# Substitutions in a minibinder against a bacterial 7-cyano-7-deazaguanine reductase

The starting design is a 63-residue minibinder that sits with its fourth strand paired to a strand of the target and its helix against the adjoining surface. The target is a bacterial NADPH-dependent 7-cyano-7-deazaguanine reductase. All structures, and all gains, losses and ties in binding, are computed rather than measured.

Target sequence: MDFTETPSADQLETFPNPKPGRDYSIEIICPEFTSVCPKTGQPDYGTIVFTYTPGEKCVELKSLKLYLQRFRNQGIFYEQVTNRLLDDFVEASQPVRCVVVSKWTPRGGISTNVTASYTAEQTRPG

Starting design: EYEIYFDDYPDLYAKIFKEDDYLRLEIYIKNKDGEWELVFNMQDRDDYENLLYFAELFIKQFQ

Folding the sequences together gives this model.
């Protein structure tokens, strides 16, 4: 497999939520995230935090780790990667709610945090 | 407050405790500097067994 393979939601594995319909919260902290700055070609380092209330599925953590590692050679801005992580996590697991926060190592005295959030719409059968 | 250590996984440590009106699970991994880092956090109003399920599942996923 070459390094040009794009990370995608189908790389995230899931398992059945043991308590469907219950309002509980899971927070996953991923402290060694890296991607590539599109303007400079230099690595960016950060921590990604996923917080979600599961619907019918929970995300399998080893697959999440491997999925995140595929970004290490991806040229992507902080804002784009944070939204991409949310979109892929939501596509894979269909949570009730999900928030992704990215916290980036300071550059030139500026530190950046990006937050993206999703809340499922309640739907009725029919 | 209950602290859980895993003999087979000396770099893992978990706590289950009550805070306010919630039960909380926190799981820590020892980093290469020898310090504990929080990597998994979970809260549920009253379902201790669900928290234990995820603690056991976490260990199996990181073997």
């Amino acid at each position: 497999m070459d390094f040009t393979e794009t990370p995608s939601a189908d790389q995230l594995e899931t398992f059945p939520n043991p308590k469907p319909g219950r309002d509980y919260s899971i927070e996953i902290i991923c402290p060694e995230f890296t991607s590539v700055c599109p303007k400079t070609g230099q690595p960016d380092y950060g921590t990604i935090v996923f917080t979600y209330t599961p619907g019918e599925k929970c995300v399998e953590l080893k697959s999440l780790k491997l999925y995140l590692q595929r970004f290490r050679n991806q040229g992507i801005f902080y804002e784009q990667v944070t939204n991409r992580l949310l979109d892929d996590f939501v596509e894979a697991s269909q949570p009730v709610r999900c928030v992704v926060v990215s916290k980036w190592t300071p550059r030139g005295g500026i530190s950046t945090n990006v937050t993206a959030s999703y809340t499922a719409e309640q739907t009725r059968p029919g | 407050e209950y602290e859980i250590y895993f003999d087979d996984y000396p770099d893992l440590y978990a706590k289950i405790f009550k805070e306010d009106d919630y039960l909380r699970l926190e799981i820590y991994i020892k980093n290469k500097d020898g310090e504990w880092e929080l990597v998994f956090n979970m809260q549920d109003r009253d379902d201790y067994e669900n928290l234990l399920y995820f603690a056991e599942l976490f260990i199996k996923q990181f073997q």

The binder's Val39, Asn41 and Gln43 make backbone hydrogen bonds with target Ile29, Glu27 and Ser25, respectively. Its Phe40, Met42, Phe54, Leu57 and Phe58 cover a largely hydrophobic patch that includes target Phe15, Tyr24, Ile26, Ile28 and Leu61. Its Asp44, Asp46 and Asp47 face target Arg22 and Lys19. Each step alters the working design, meaning the best design up to that point.

Step 1. With lysine in place of Gln43 and tyrosine in place of Phe62, the binder is predicted to bind more tightly. Strand position 43 keeps its backbone hydrogen bond to target Ser25, a bond that needs no particular side chain. Helix position 62 has no stable target contact before or after. The contacts do not explain the gain, and neither substitution can be credited alone. Both enter the working design.

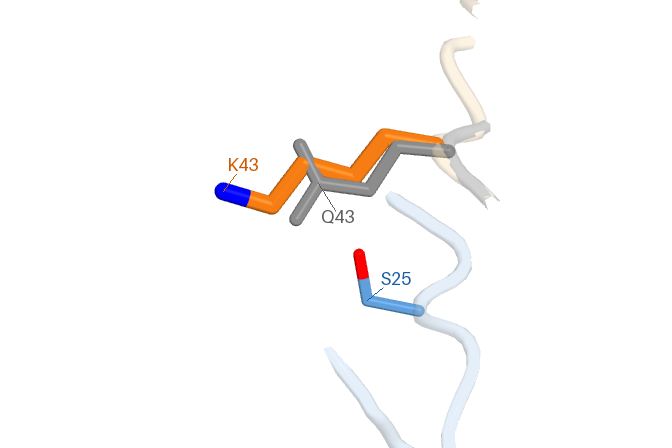
Lysine in place of Gln43 near target Ser25, with the old side chain gray, the new one orange and target residues blue. In every panel, a dashed line is a polar contact in that particular model; the description keeps to bonds found in a majority of the models.

Step 2. The variant with arginine in place of Lys32, glutamate in place of Asp47 and serine in place of Tyr53 loses much predicted strength against the working design. It has no reliable modelled pose. Loop residue Lys32 has no lasting target contact, whereas Asp47 pairs with target Lys19 and Tyr53 rests on target Pro18. Serine may be too small to cover the proline, and glutamate may misplace the charge, but these effects cannot be separated. None is kept.

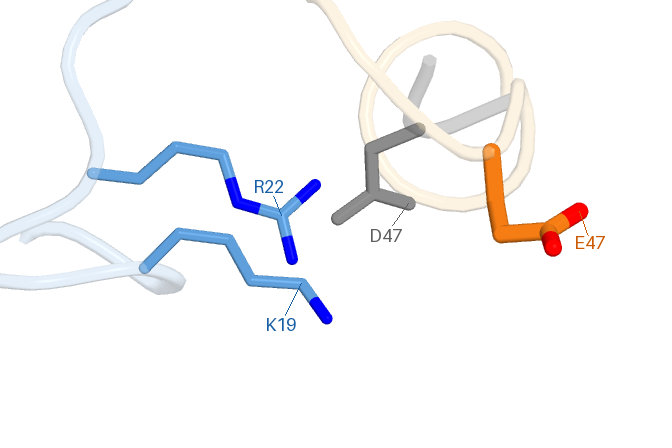
Glutamate in place of Asp47, with target Lys19 and Arg22.

Step 3. The binder with alanine in place of Asp44 should bind far less avidly than the working design. At this strand position, aspartate lies against target Arg22 and Tyr24 and forms a salt bridge with the arginine. Alanine touches only Tyr24. The binder's Asp46 also loses its bridge to Arg22, while its Asp47 gains one and its Glu37 reaches target Pro31. A methyl group may simply cover too little of this site. Asp44 stays.

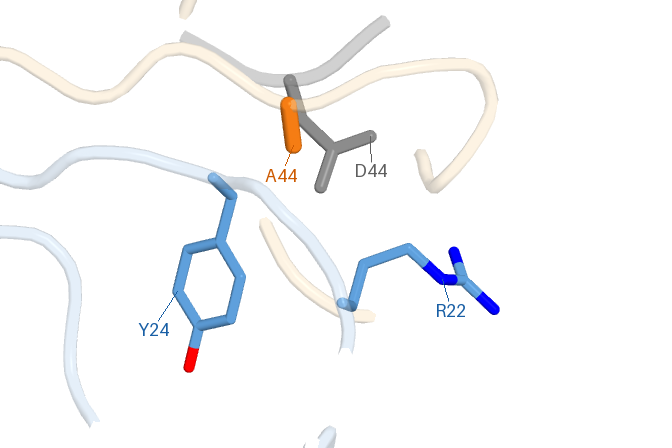
Alanine in place of Asp44, with target Arg22 and Tyr24.

Step 4. Modelling tyrosine in place of Asp46 suggests much poorer binding. The loop aspartate forms a salt bridge with target Arg22, and the variant cannot be placed with confidence. A large neutral ring may fit this loop badly or weaken its attraction to the basic residues opposite. The substitution is dropped.

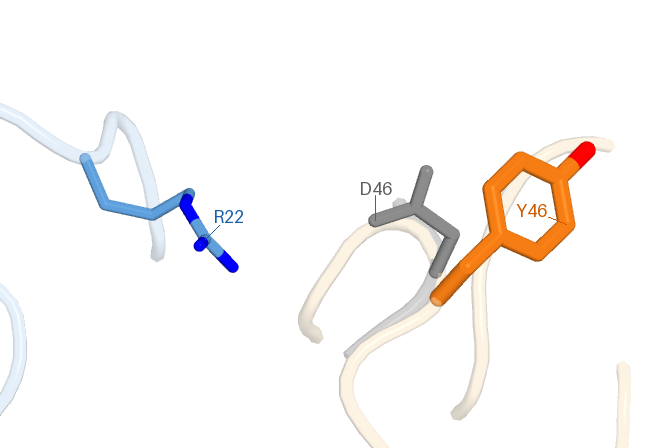
Tyrosine in place of Asp46, with target Arg22.

Step 5. With tyrosine in place of Leu38, the binder is predicted to bind more loosely. Both side chains lie against target Ile29 from the pairing strand, and tyrosine adds a hydrogen bond to target Glu27. The contacts do not account for the loss, although a bond to an exposed carboxylate often gains little because it replaces bonds to water. Leu38 stays.

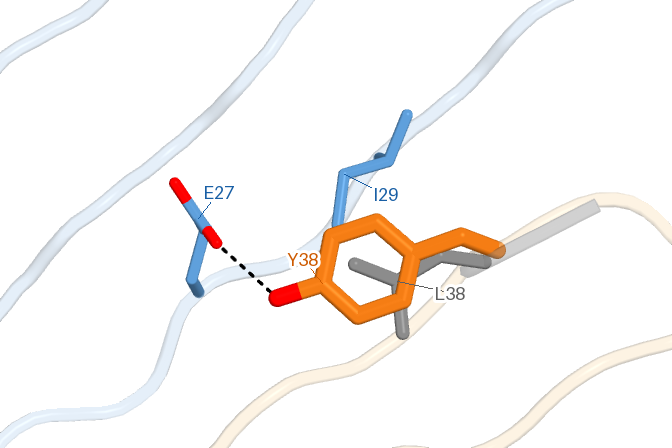
Tyrosine in place of Leu38, with target Glu27 and Ile29.

Step 6. The variant with arginine in place of Asn41 gains predicted strength over the working design. Backbone pairing and packing with target Glu27 persist, and the side-chain hydrogen bond to that residue becomes a salt bridge. A long, positive side chain plausibly suits the acid on the neighbouring strand. Arg41 is carried forward.

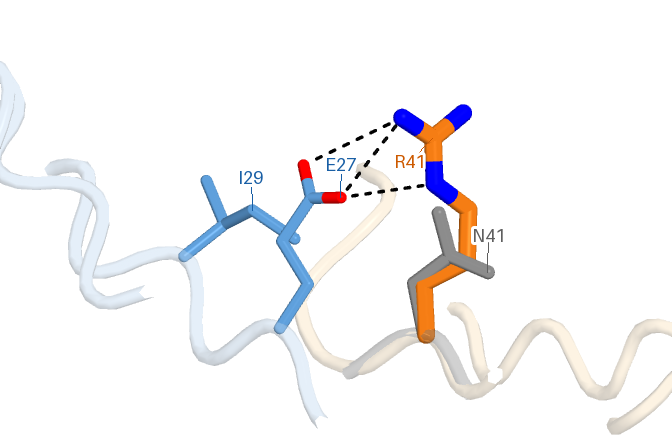
Arginine in place of Asn41, with target Glu27 and Ile29.

Step 7. The binder with methionine in place of Phe40 and arginine in place of Asn50 should bind far less avidly. No dependable pose emerges. Phe40 reaches from the strand to target Ile26, Ile28 and Leu61, while Asn50 on the helix touches target Lys19. Methionine may fill the hydrophobic site differently, and arginine would put like charges close together. Either could contribute, and neither is kept.

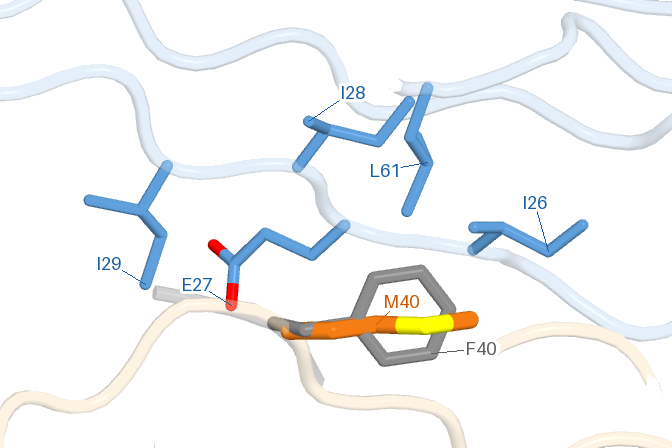
Methionine in place of Phe40, with target Ile26, Ile28 and Leu61 among the residues drawn.

Step 8. Modelling histidine in place of Phe54 suggests essentially unchanged binding. From the helix, phenylalanine contacts target Phe15, Pro18, Tyr24, Ile26 and Cys58. The smaller, polar ring keeps Phe15 and Pro18, gives up the other packing and hydrogen-bonds to Tyr24, which the binder's Asn50 now also touches. The new interactions may offset the lost hydrophobic contact. The working design retains Phe54.

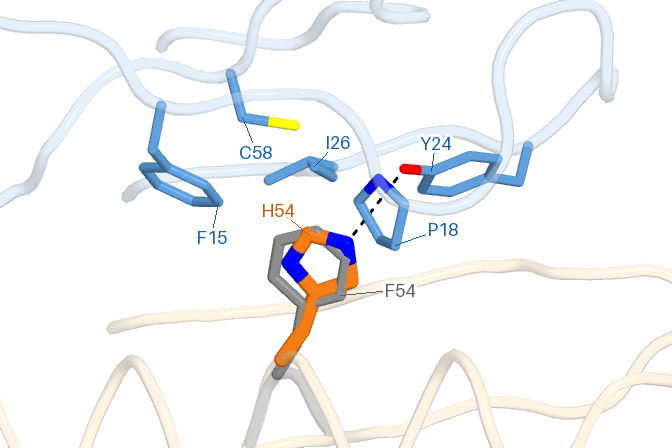
Histidine in place of Phe54, with target Phe15, Pro18, Tyr24, Ile26 and Cys58.

Step 9. With glutamine in place of both Asp44 and Asp47, and aspartate in place of Tyr53, the binder is predicted to bind much more loosely. Its placement is uncertain. Neutral amides cannot reproduce the salt bridges to target Arg22 and Lys19, and a short acid is a poor match for the nonpolar ring of target Pro18. The loss may reflect any of these changes, and all are discarded.

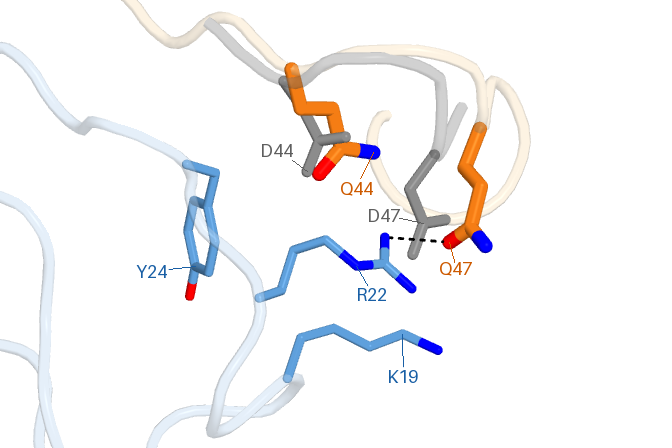
Glutamine in place of Asp44 and Asp47, with target Lys19, Arg22 and Tyr24.

Step 10. The variant with glutamate in place of Val39, lysine in place of Phe40 and asparagine in place of Asp44 loses much predicted strength. The model settles on no firm pose. Val39 pairs with target Ile29 through its backbone, and glutamate favors strand structure less than valine does. Lysine brings charge toward target Ile26, Ile28 and Leu61, while asparagine removes a charge facing target Arg22. Burying the lysine is a plausible cost, though it is not isolated. The working design stands.

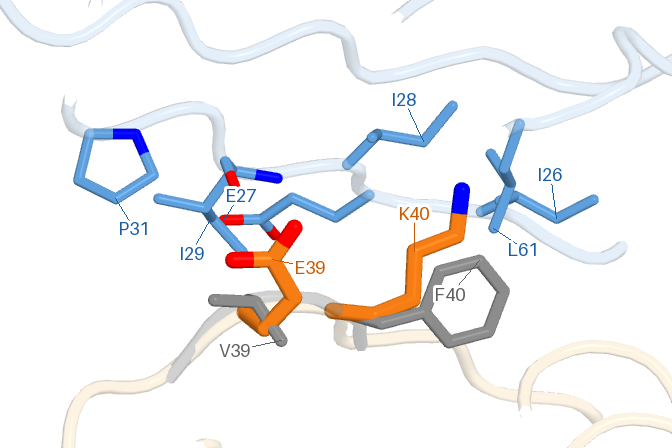
Lysine in place of Phe40 and glutamate in place of Val39, laid onto the earlier design's pose, with target residues including Ile26, Ile28, Ile29 and Leu61.

Step 11. The binder with arginine in place of Asp44 and tryptophan in place of Asp46 should bind far less avidly. Both aspartates form salt bridges with target Arg22, and the variant has no trustworthy pose. A positive charge and a bulky ring at these positions could repel and crowd that arginine. Neither is retained.

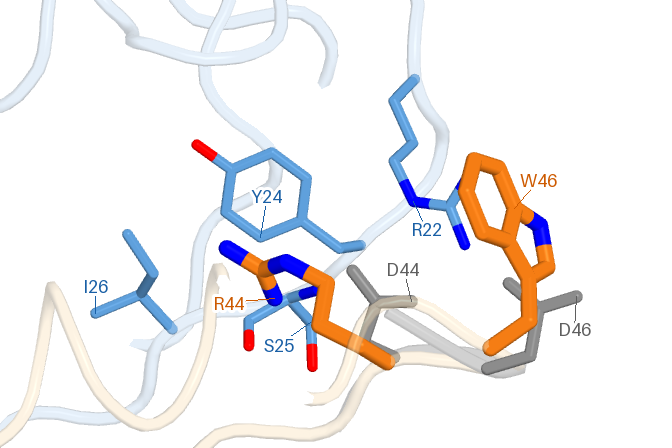
Arginine in place of Asp44 and tryptophan in place of Asp46, laid onto the earlier design's pose, with target Arg22, Tyr24, Ser25 and Ile26.

Step 12. Modelling leucine in place of Phe40 suggests much poorer binding, and the complex is no longer confidently placed. Leucine is hydrophobic but smaller, and it may not span target Ile26, Ile28 and Leu61 as the ring does. Because this substitution is made alone, the loss belongs to position 40 in the present sequence context. Phe40 stays.

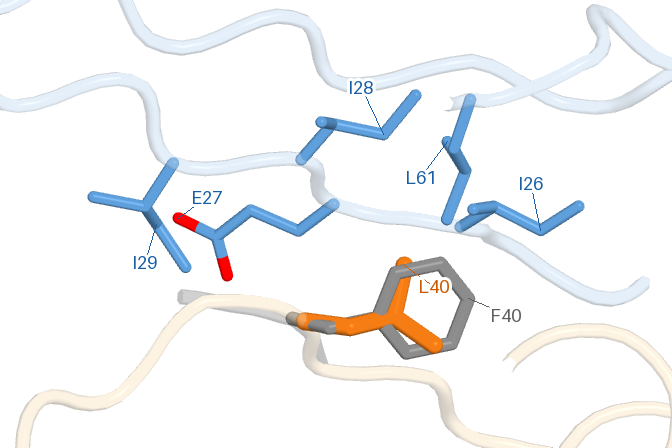
Leucine in place of Phe40, with target Ile26, Ile28 and Leu61 among the residues drawn.

Step 13. With glutamate in place of both Phe40 and Leu57, the binder is predicted to bind much more loosely. No convincing pose is found. Phe40 meets target Ile26, Ile28 and Leu61, and Leu57 on the helix meets target Phe15. Carboxylates are costly to strip of water, and these nonpolar partners probably offer little in return. Both substitutions are dropped.

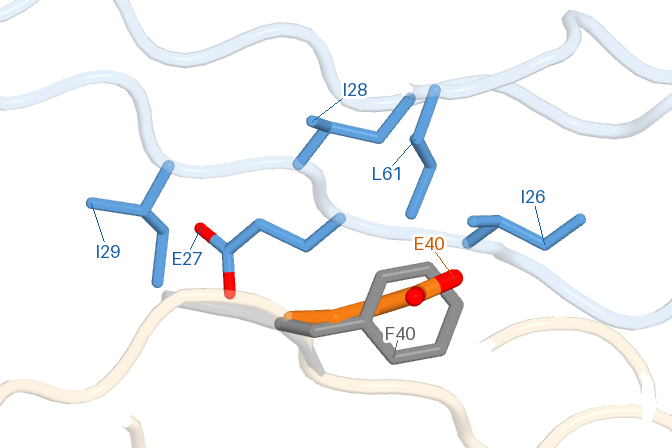
Glutamate in place of Phe40, with target Ile26 to Ile29 and Leu61.

Step 14. The variant with glutamate in place of Arg41 and leucine in place of Met42 loses much predicted strength. Its binding mode is unresolved. Glutamate would face target Glu27 with a like charge where arginine makes a salt bridge. Branched leucine may also fit target Tyr24 and Ile26 less well than flexible methionine. Their shares of the loss are unknown, and neither is kept.

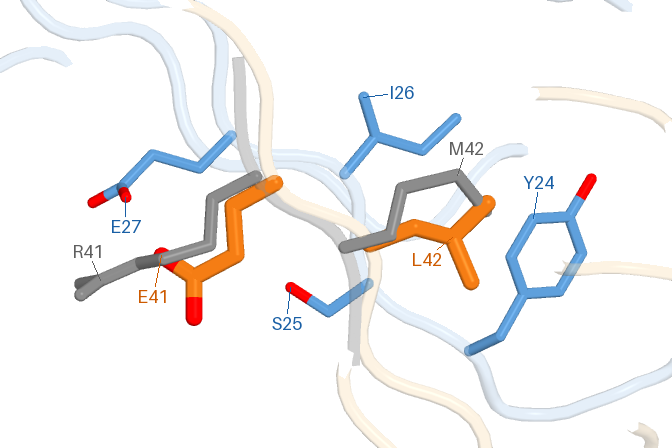
Glutamate in place of Arg41 and leucine in place of Met42, with target Tyr24 to Glu27.

Step 15. The binder with tyrosine in place of Arg41 and arginine in place of Leu57 should bind about as avidly as the working design. Tyrosine keeps the backbone bond and packing with target Glu27 but has no salt bridge. Arginine still lies against target Phe15, perhaps through its long aliphatic stem. The binder's Gln61 trades packing on target Glu60 and Leu61 for a hydrogen bond to Glu60. The pair appears tolerated, although opposing effects could cancel. The working design is unchanged.

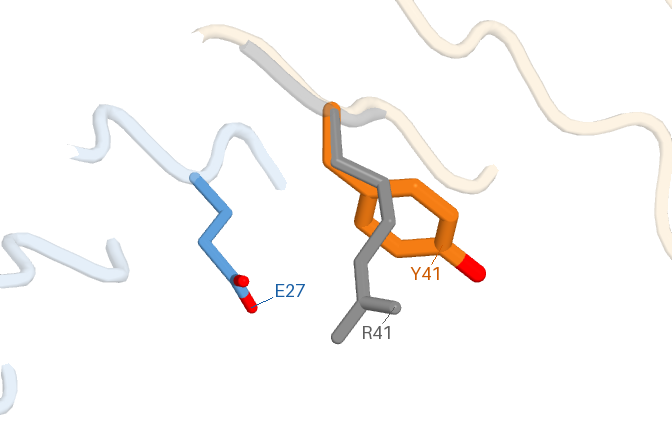
Tyrosine in place of Arg41, with target Glu27.

Step 16. Modelling tyrosine in place of Val39, valine in place of Asp47 and phenylalanine in place of Tyr53 suggests much poorer binding. The variant has no credible pose. Valine cannot pair with target Lys19, and a ring at position 39 could disturb the backbone pairing with target Ile29. Phenylalanine, which retains a ring for target Pro18, is chemically the mildest change but is not tested alone. All are set aside.

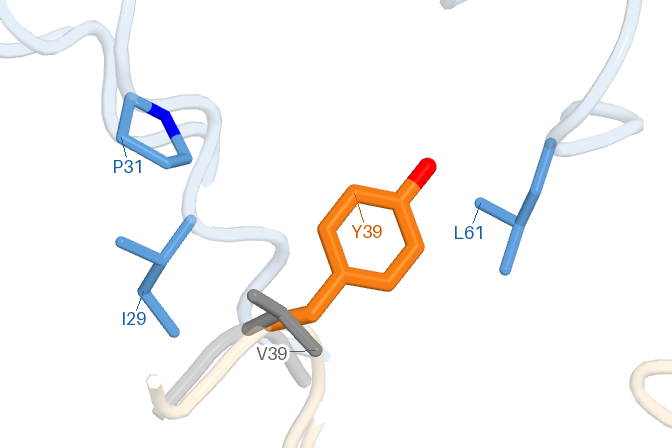
Tyrosine in place of Val39, with target Ile29, Pro31 and Leu61.

Step 17. With phenylalanine in place of Val39, glutamate in place of Asn50 and isoleucine in place of Tyr53, the binder is predicted to bind much more loosely. Again it cannot be positioned reliably. Glutamate could in principle complement target Lys19, but it arrives with added bulk near target Ile29 and the loss of the ring on target Pro18. The cause remains open, and none is kept.

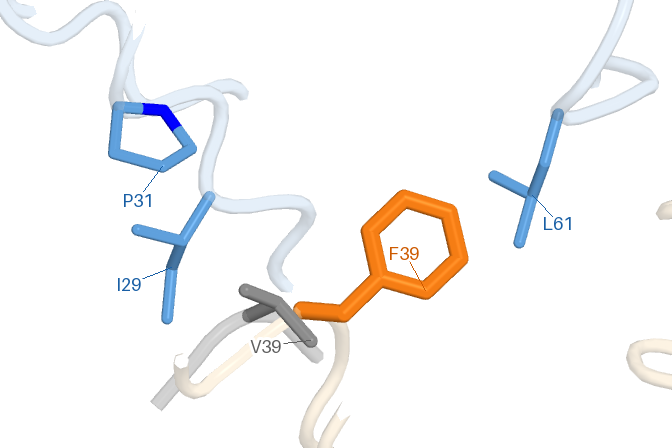
Phenylalanine in place of Val39, with target Ile29, Pro31 and Leu61.

Step 18. The variant with leucine in place of Phe40, valine in place of Asp44 and leucine in place of Asn50 gains predicted strength over the working design. Leu40 only grazes target Ile26 to Ile29 and Leu61. Val44 keeps the packing on target Arg22 and Tyr24 without a salt bridge, and Leu50 contacts target Tyr24 as well as Lys19. The binder's Asp47 takes over from Asp46 in pairing with target Arg22. Its Phe58 gains target Phe15 and Ile26, while its Phe54 loses Ile26.

Since Leu40 alone is strongly unfavorable in step 12, its companions appear to compensate, perhaps through better nonpolar packing around target Tyr24. Valine also covers more than the alanine of step 3, which suggests that bulk can stand in for charge at position 44. No single substitution can be credited, and all three are carried forward.

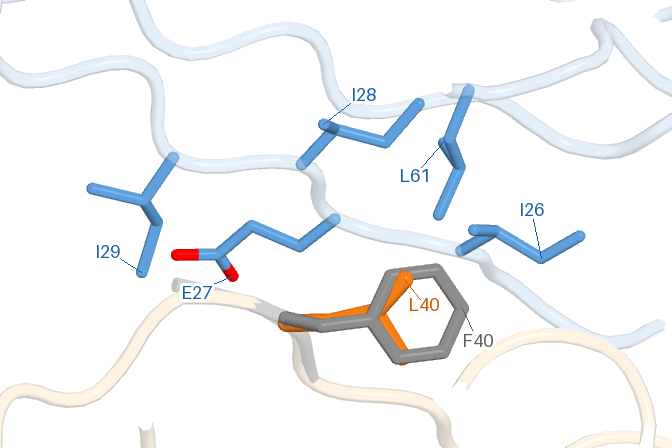
Leucine in place of Phe40, with target Ile26, Glu27, Ile28, Ile29 and Leu61.

The best design overall is that of step 18, which differs from the start by Leu40, Arg41, Lys43, Val44, Leu50 and Tyr62. It has a confidently modelled interface and is predicted to bind far better than the starting design. In this model, Tyr62 contacts target Leu61, and Arg41 lies against target Glu27 without a steady salt bridge.

Final design: EYEIYFDDYPDLYAKIFKEDDYLRLEIYIKNKDGEWELVLRMKVRDDYELLLYFAELFIKQYQ

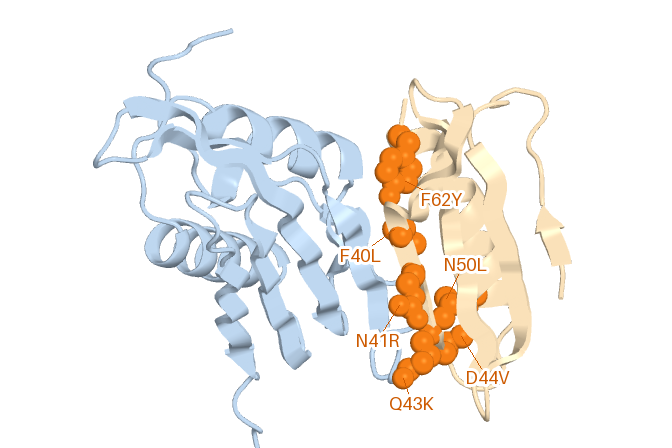
The whole final complex, with the target pale blue, the binder pale orange and the side chains that differ from the start as orange spheres.

Against this target, the predictions favor a strand whose backbone pairs with target Ile29, Glu27 and Ser25 through binder positions 39, 41 and 43. Arginine is preferred to asparagine at 41, and leucine to tyrosine at 38. Beside this strand, the models favor hydrophobic cover of target Phe15, Pro18, Tyr24, Ile26 and Leu61, supplied by the binder's Met42, Tyr53, Phe54, Leu57 and Phe58. Histidine is tolerated at 54, as is arginine at 57 alongside Tyr41. Position 40 favors phenylalanine unless leucine comes together with Val44 and Leu50, which add nonpolar side chains around target Tyr24.

The predictions also favor an acidic binder loop facing target Lys19 and Arg22, with Asp47 reaching both in the final design. They argue against alanine at 44 and tyrosine at 46. More tentatively, because the evidence comes from combined substitutions, they disfavor charge at 40, an acid at 41, positive charge at 44 or 50, and replacement of Val39, Asp47 or Tyr53.